Reworking an 80-residue minibinder against DinB

The target is the damage-inducible protein DinB, and its sequence, possibly one domain of the full protein, is: MKPHFAMMAGYNAWCNERVYDAAAQLSDADYRADRGAFFKSVHGTLNHLLATDRIWLKRFTAQGEAPNRLDAVLFENFDDLRDARRKEDERIVAYIEGLSEADLAGRIRYKTITNPAEIEQPLAPALIHLFNHQTHHRGQVHCLLTGFGLDAPALDLILFQRQTGMGLA
The starting binder is: QSREEIEADFERQLDDNNEAQSAFMERSYADFQARVRAEGGSPEATARLEAQFFELTEITTDGFFAIEAQIWRAYRRALS

Here is the predicted structure of the unmutated complex.
């Protein structure tokens, strides 16, 4: 299991760099424009992605900052959000690198606001959800970037694999 | 229908959806382990069954994202 998650952590960071590089070309008005995406705009979708990753990483590690609201805008400024995204991607990579196969076969425990009793669940499915959630919403950002007439970046997993050798063994 | 009640309902529905997903994934993981045991735990069977487990969880995650989207729409409508 660990080689798969190491690949997905690297792929996530590689995708986010490409998506944020393209989003940096937008005017502030276009970055914030409601274009009917599920989280409305590029700004809204990128904030949602970081917010949910921080919630999950706090569940995995019992450490870090997480928003109290799932609809929180963490950063209004694009450069602040980009810096925070890079730090979170590094934190995800480091977290995966520190896992053993025994950890991945194990469970995590945490509490939510609505359930004061401790929630316990398998770790590996939760990691699958985190990376799938990222890919899902990055697809929405890619669509928005194309709609603004940008050359939206290629995000194909196979492109990352060929470039790095990860997941090709 | 105070704002606090709307927010509490929203958080409860998201937690219920997350719990449903966790329960499904837990059953799927247990089934995967049982299938590995039934095939004698060979490295080849384990690798094949592991790949099938990852594929199943990817497919079903989209279903839970669709339910999450419905919960978000209801929340936004209630606040409007």
């Amino acid at each position: 299991m660990k080689p798969h998650f190491a690949m997905m952590a690297g792929y996530n960071a590689w995708c986010n760099e490409r998506v944020y590089d393209a989003a940096a070309q937008l005017s502030d008005a276009d970055y914030r424009a409601d274009r009917g995406a599920f989280f409305k705009s590029v700004h809204g979708t990128l904030n949602h992605l970081l917010a949910t990753d921080r919630i999950w990483l706090k569940r995995f590690t019992a450490q870090g900052e997480a928003p109290n609201r799932l609809d929180a805008v963490l950063f209004e400024n694009f450069d602040d959000l980009r810096d925070a995204r890079r730090k979170e991607d590094e934190r995800i990579v480091a977290y995966i690198e520190g896992l053993s196969e025994a950890d991945l076969a194990g469970r995590i425990r945490y509490k939510t606001i609505t359930n004061p009793a401790e929630i316990e669940q398998p770790l590996a499915p939760a990691l699958i959800h985190l990376f799938n959630h990222q890919t899902h919403h990055r697809g929405q950002v890619h669509c928005l970037l194309t709609g603004f007439g940008l050359d939206a970046p290629a995000l194909d997993l196979i492109l990352f694999q060929r470039q790095t050798g990860m997941g090709l063994a | 229908q105070s704002r606090e009640e709307i927010e509490a309902d929203f958080e409860r529905q998201l937690d219920d959806n997350n719990e449903a997903q966790s329960a499904f994934m837990e059953r799927s993981y247990a089934d995967f382990q049982a299938r590995v045991r039934a095939e004698g735990g060979s490295p080849e069977a384990t690798a094949r069954l592991e790949a099938q487990f990852f594929e199943l969880t990817e497919i079903t995650t989209d279903g839970f994202f669709a339910i999450e989207a419905q919960i978000w729409r209801a929340y936004r409508r209630a606040l409007s």
Every structure here is a computed model, and every effect on binding is an estimate from such models that no experiment has yet tested.

The first variant joined N17H on the binder's first helix to R76F on its second. It ranked higher than the starting design and became the parent. The starting model had not placed the binder reliably, so there are no earlier contacts to compare. In the new model His17 touched nothing steadily, while Phe76 lay against the target's Phe39. An aromatic ring is a more natural neighbor for Phe39 than a charged arginine, which may have helped, but the two swaps were never separated.

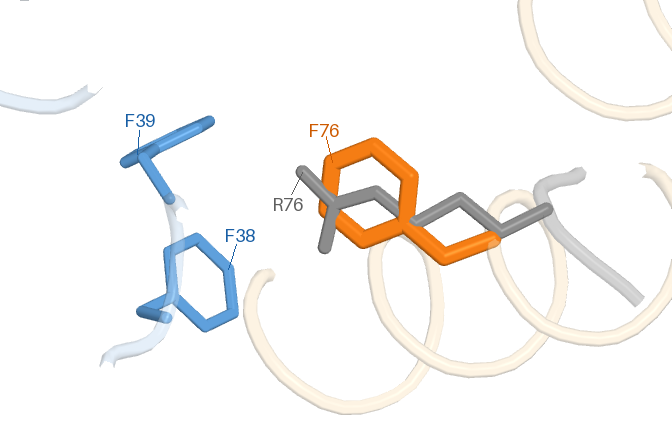
R76F on the binder, with the old side chain in gray, the new one in orange and the target's Phe38 and Phe39 in blue. Only one of the repeated predictions is pictured each time, with dashes for its possible hydrogen bonds; the discussion ignores those that don't recur across predictions.

Next came A69D, on the second helix. This variant ranked higher and became the new parent. Ala69 had only rested against the target's Phe38. Asp69 kept that contact, reached His136 as well, and formed hydrogen bonds with His136 and Gln140. The likely gain is a polar, acidic group facing polar partners that alanine's methyl could not satisfy. It outweighed some losses elsewhere, among them a salt bridge between the binder's Glu26 and the target's Arg107.

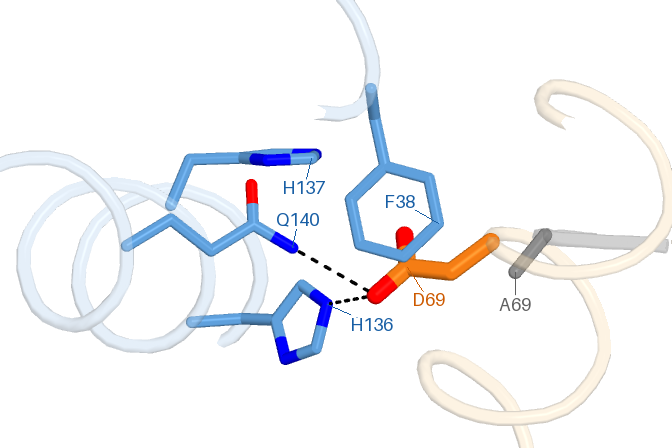
A69D on the binder, beside the target's Phe38, His136, His137 and Gln140.

Y29L altered the first helix and ranked level with the parent, which stayed in place. Tyr29 had sat against the target's Met1, Pro122, Ala124 and Pro125, with its side chain hydrogen-bonded to the backbone of Leu104. Leu29 kept only the two prolines. The Glu26 salt bridge with Arg107 returned in this model, which may have offset what the smaller side chain gave up.

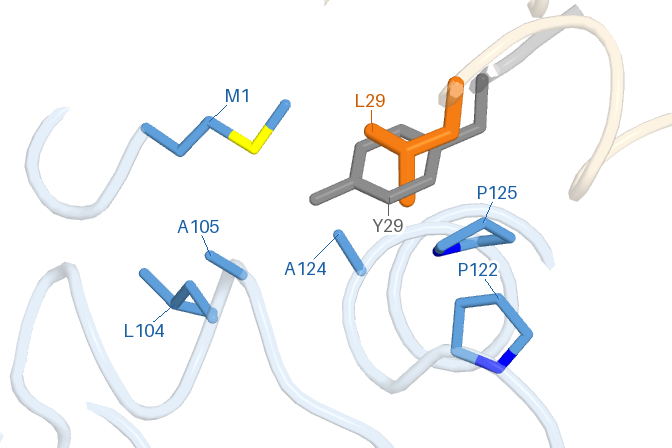
Y29L on the binder, with the target's Met1, Leu104, Ala105, Pro122, Ala124 and Pro125.

L14M, also on the first helix, made no real difference to the ranking, so the parent was kept. Leu14 had only grazed the target's Leu70, and Met14 settled against it more fully. The binder's Phe10 also reached Leu70, and the Glu26 salt bridge reappeared. Both side chains are nonpolar and similar in size, which fits the flat result, though the contacts alone would have suggested a gain.

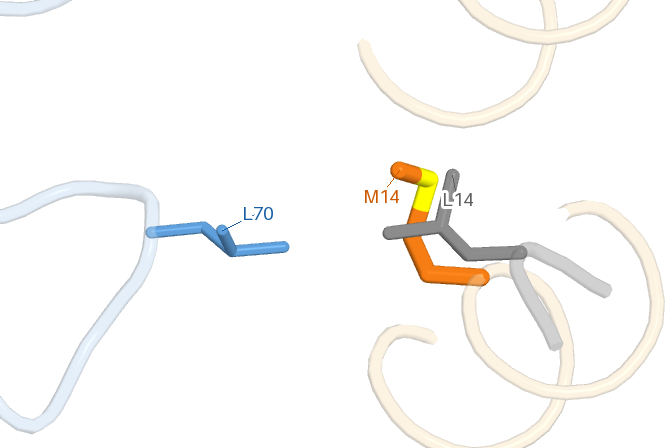
L14M on the binder, next to the target's Leu70.

Y75S, near the end of the second helix, ranked far lower, and the parent was unchanged. Tyr75 had made only light contact with the target's Arg69 and Asp71. With serine there, the model no longer placed the binder reliably, so no new contacts can be read. Serine is much smaller and has no ring, so it probably could not fill tyrosine's place, yet such slight contacts do not account for so large a drop.

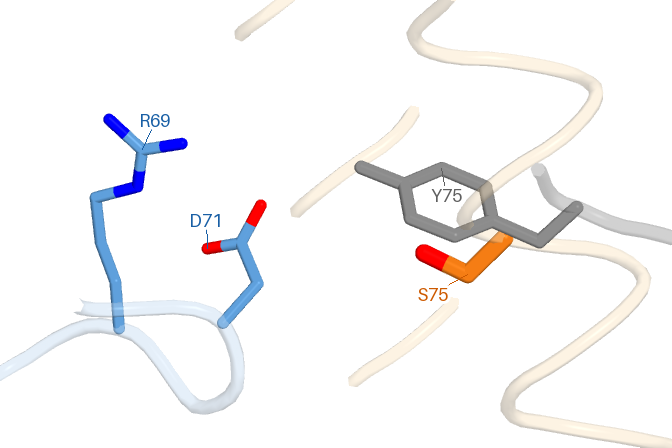
Y75S on the binder, near the target's Arg69 and Asp71.

Another variant paired F32M on the first helix with Y75F on the second. It ranked lower and was not carried forward. Phe32 had covered the target's Met1, and Met32 held no steady contact. Phe75 rested on Asp71 but lacked tyrosine's hydroxyl. Several contacts were gained elsewhere, including a salt bridge from the binder's Arg3 to Asp71, so the tally does not explain the result. Losing the ring over Met1 is one plausible cause, but the variant cannot say which swap did the harm.

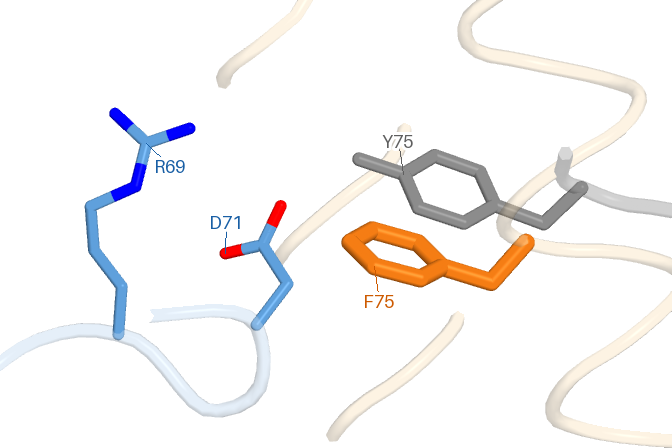
Y75F on the binder, near the target's Arg69 and Asp71.

T57M, on the second helix, ranked higher, and the parent now carried it. Thr57 already touched the target's Ile128, and Met57 touched the same residue. What changed was the side chain itself: methionine is longer and lacks threonine's hydroxyl, so it probably offers Ile128 a larger nonpolar surface.

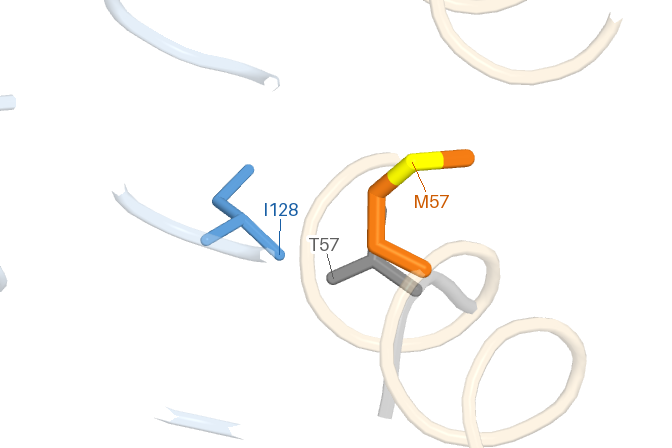
T57M on the binder, against the target's Ile128.

D15Q and F32I, both on the first helix, were tried together. The pair ranked lower, leaving the parent as it was. Asp15 had lightly touched the target's Thr114, whereas Gln15 moved onto Ile119. Ile32 lost Phe32's hold on Met1, and Tyr29 came away from Pro122, Ala124 and Pro125. New hydrogen bonds from the binder's Glu11 to Thr114 did not make up for this. A polar glutamine is a poor match for a greasy isoleucine, but the blame cannot be divided between the swaps.

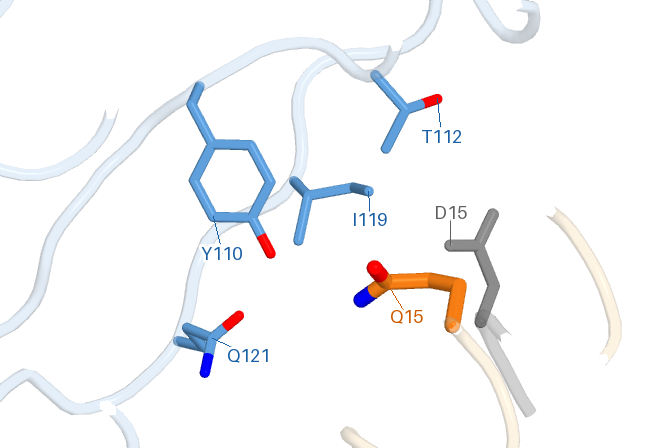
D15Q with the old binder laid onto the new pose, showing the target's Tyr110, Thr112, Ile119 and Gln121.

W72Y changed an aromatic residue on the second helix. It ranked lower, and the parent stood. Trp72 had leaned on the target's Leu70 and Asp71. Tyr72 kept Leu70, left Asp71, and touched Phe38, Phe39 and His48. That is a longer list of partners for a lower rank, so the contacts do not explain the outcome. Tryptophan's larger ring system may simply have filled the space better in this parent.

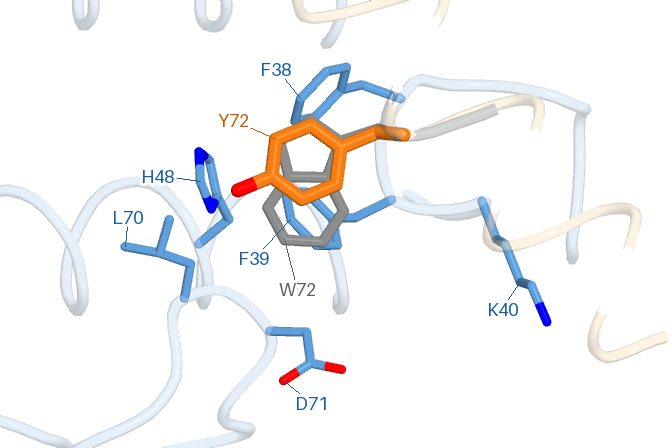
W72Y on the binder, with the target's Phe38, Phe39, Lys40, His48, Leu70 and Asp71.

F32L tested position 32 by itself, and it too ranked lower, so the parent kept its phenylalanine. Phe32 had packed against Met1, which Leu32 only brushed. Leucine is just as nonpolar but smaller and without a ring, which suggests that greasiness alone is not enough here.

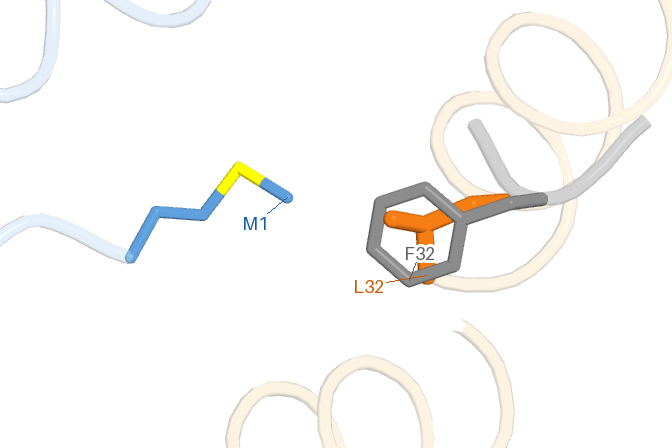
F32L on the binder, beside the target's Met1.

F65K and F76Y, both on the second helix, came next as a pair. This variant ranked far lower and was dropped. Phe65 had been surrounded by the target's His129, Asn132, His133 and His136, while Phe76 only skimmed Phe38. The new model gave no dependable placement for either residue. Replacing a buried ring with a charged lysine beside several histidines is the likelier problem, though F76Y was not tested apart from it.

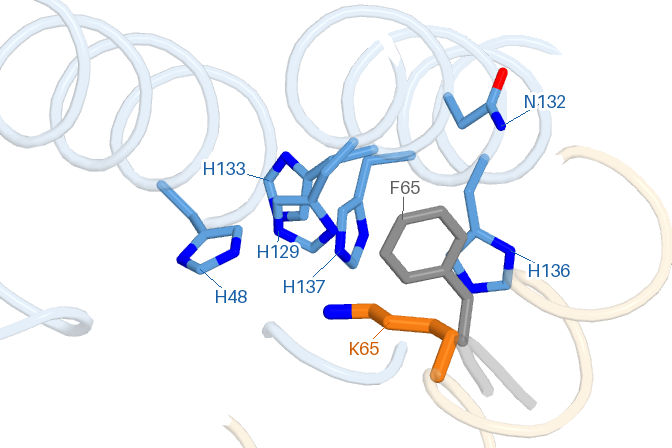
F65K on the binder, with the target's His48, His129, Asn132, His133, His136 and His137.

N18E, on the first helix, ranked higher and joined the parent. Asn18 had made no steady contact. Glu18 formed a salt bridge with the target's Arg59 and a hydrogen bond with Tyr110. A negative charge placed opposite an arginine is the simplest explanation. Nearby contacts shifted too: the binder's Met25 moved from Ile128 to Ala126, and Met57 added Pro125.

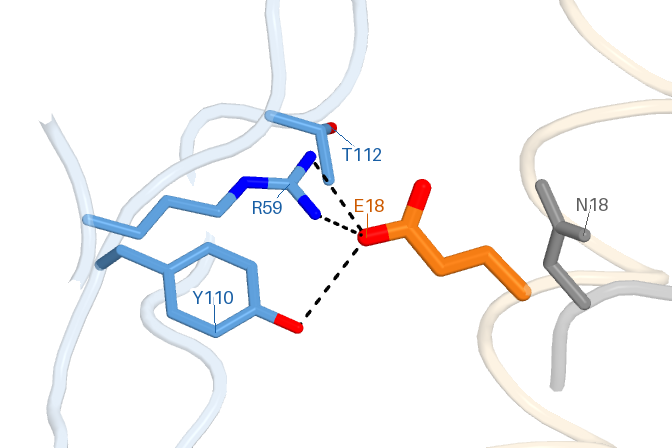
N18E on the binder, with the target's Arg59, Tyr110 and Thr112.

Y75A returned to position 75. It ranked lower, and the parent did not change. In this parent, Tyr75 both packed against Asp71 and hydrogen-bonded to it; Ala75 did neither. The model also lost a salt bridge between the binder's Glu7 and the target's Arg69. Alanine has neither a ring nor a hydroxyl, so it could replace neither part of the tyrosine contact.

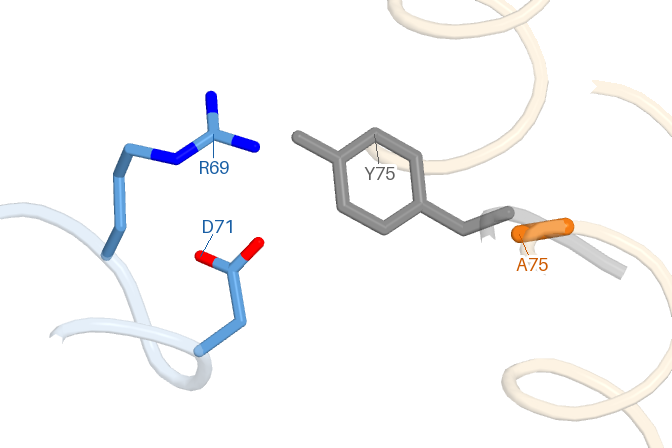
Y75A on the binder, near the target's Arg69 and Asp71.

S22V on the first helix was then combined with W72Y, the swap seen earlier in a different parent. This variant ranked higher and became the parent. Ser22 had hydrogen-bonded to the target's Gln121; Val22 gave that up and lay against Ile119 and Gln121. Tyr72 kept Phe39 and His48, and its side chain hydrogen-bonded to the backbone of Leu70. Valine's nonpolar surface suits Ile119, but the credit belongs to the pair, since W72Y alone had ranked lower before N18E was present.

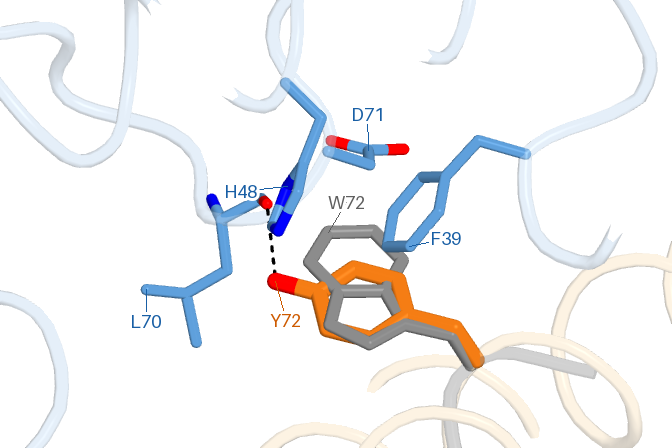
W72Y on the binder, with the target's Phe39, His48, Leu70 and Asp71.

E18P and F53Y, one on each helix, ranked far lower together, and neither was kept. Pro18 lost the salt bridge with Arg59. Tyr53 held the same partners as Phe53, the target's Met1 and Ile128. Proline carries no charge and tends to disrupt a helix, so it is the stronger suspect, although the pair was not split.

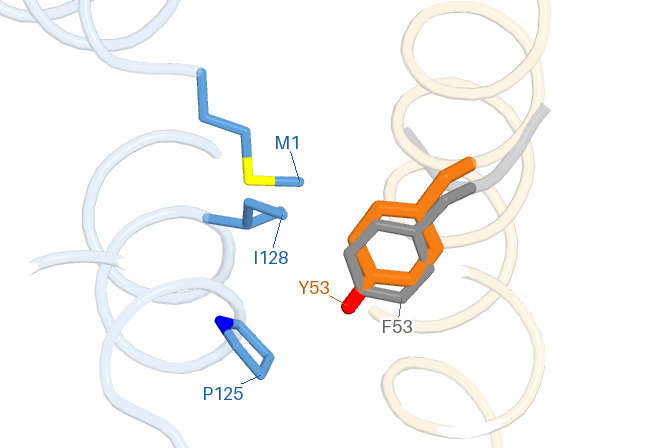
F53Y on the binder, beside the target's Met1, Pro125 and Ile128.

V22S, which restored the original serine, was joined to E68Q on the second helix. The variant ranked far lower, and the parent remained. Where Val22 had packed against Ile119 and Gln121, Ser22 only grazed them and Glu120. Gln68, like Glu68, touched the target lightly. Tyr75 also lost its contacts with Asp71. The smaller, polar serine probably covers Ile119 less well, but part of the drop could come from E68Q.

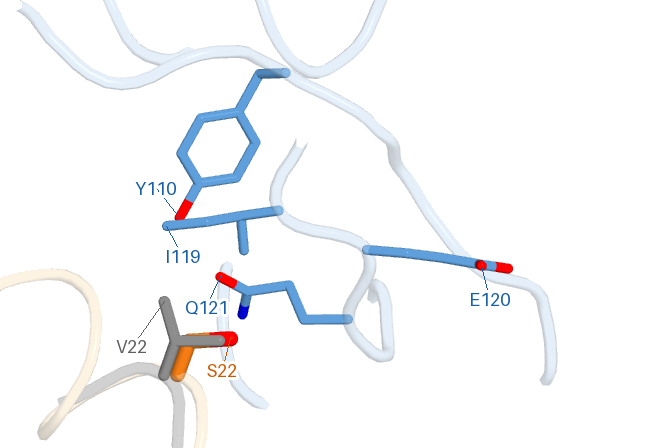
V22S on the binder, with the target's Tyr110, Ile119, Glu120 and Gln121.

Q21L, on the first helix, ranked far lower, and the parent was retained. Gln21 had hydrogen-bonded to the target's His129, which Leu21 scarcely touched. Leucine cannot form that bond through its side chain. Neighbors suffered too: Val22 came off Ile119, and Met25 lost Ala126 and His129.

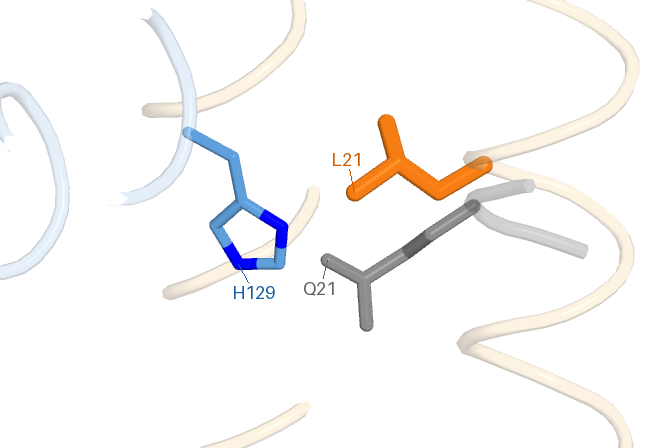
Q21L on the binder, beside the target's His129.

The best design overall is therefore the parent from S22V+W72Y, which also carries N17H, R76F, A69D, T57M and N18E. It ranked far higher than the start, with a confidently modeled interface. Its sequence is: QSREEIEADFERQLDDHEEAQVAFMERSYADFQARVRAEGGSPEATARLEAQFFELMEITTDGFFAIEDQIYRAYFRALS

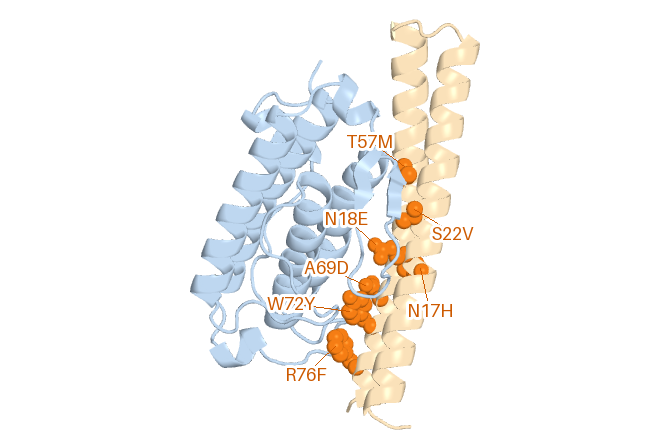
The whole final complex, with the target in pale blue, the binder in pale orange and the side chains that differ from the start as orange spheres.

For this target, the predictions favor a two-helix binder that combines nonpolar packing with a few well-placed polar groups. Position 32 wants phenylalanine over Met1: leucine alone ranked lower, as did the variants containing methionine or isoleucine. Position 75 wants tyrosine by Asp71, since serine and alanine both ranked lower, and phenylalanine did so alongside F32M. Position 57 favors methionine against Ile128. Position 22 probably favors valine near Ile119, though both tests there included a second swap.

The polar positions are just as specific. Aspartate at 69 suits His136 and Gln140, glutamate at 18 suits Arg59, and glutamine at 21 suits His129. Phenylalanine at 65 appears to belong among the histidines, with less certainty because its only test was a paired one. Position 72 depends on its surroundings, as tyrosine ranked lower in one parent and higher in another alongside S22V. Positions 14 and 29 tolerated the nonpolar swaps tried.

The things to avoid are small side chains where a ring covers the target, a nonpolar side chain where a hydrogen bond is needed, and, more tentatively, lysine in the histidine-lined site or proline within the first helix. Counting contacts is not enough, because some variants gained several and still ranked lower.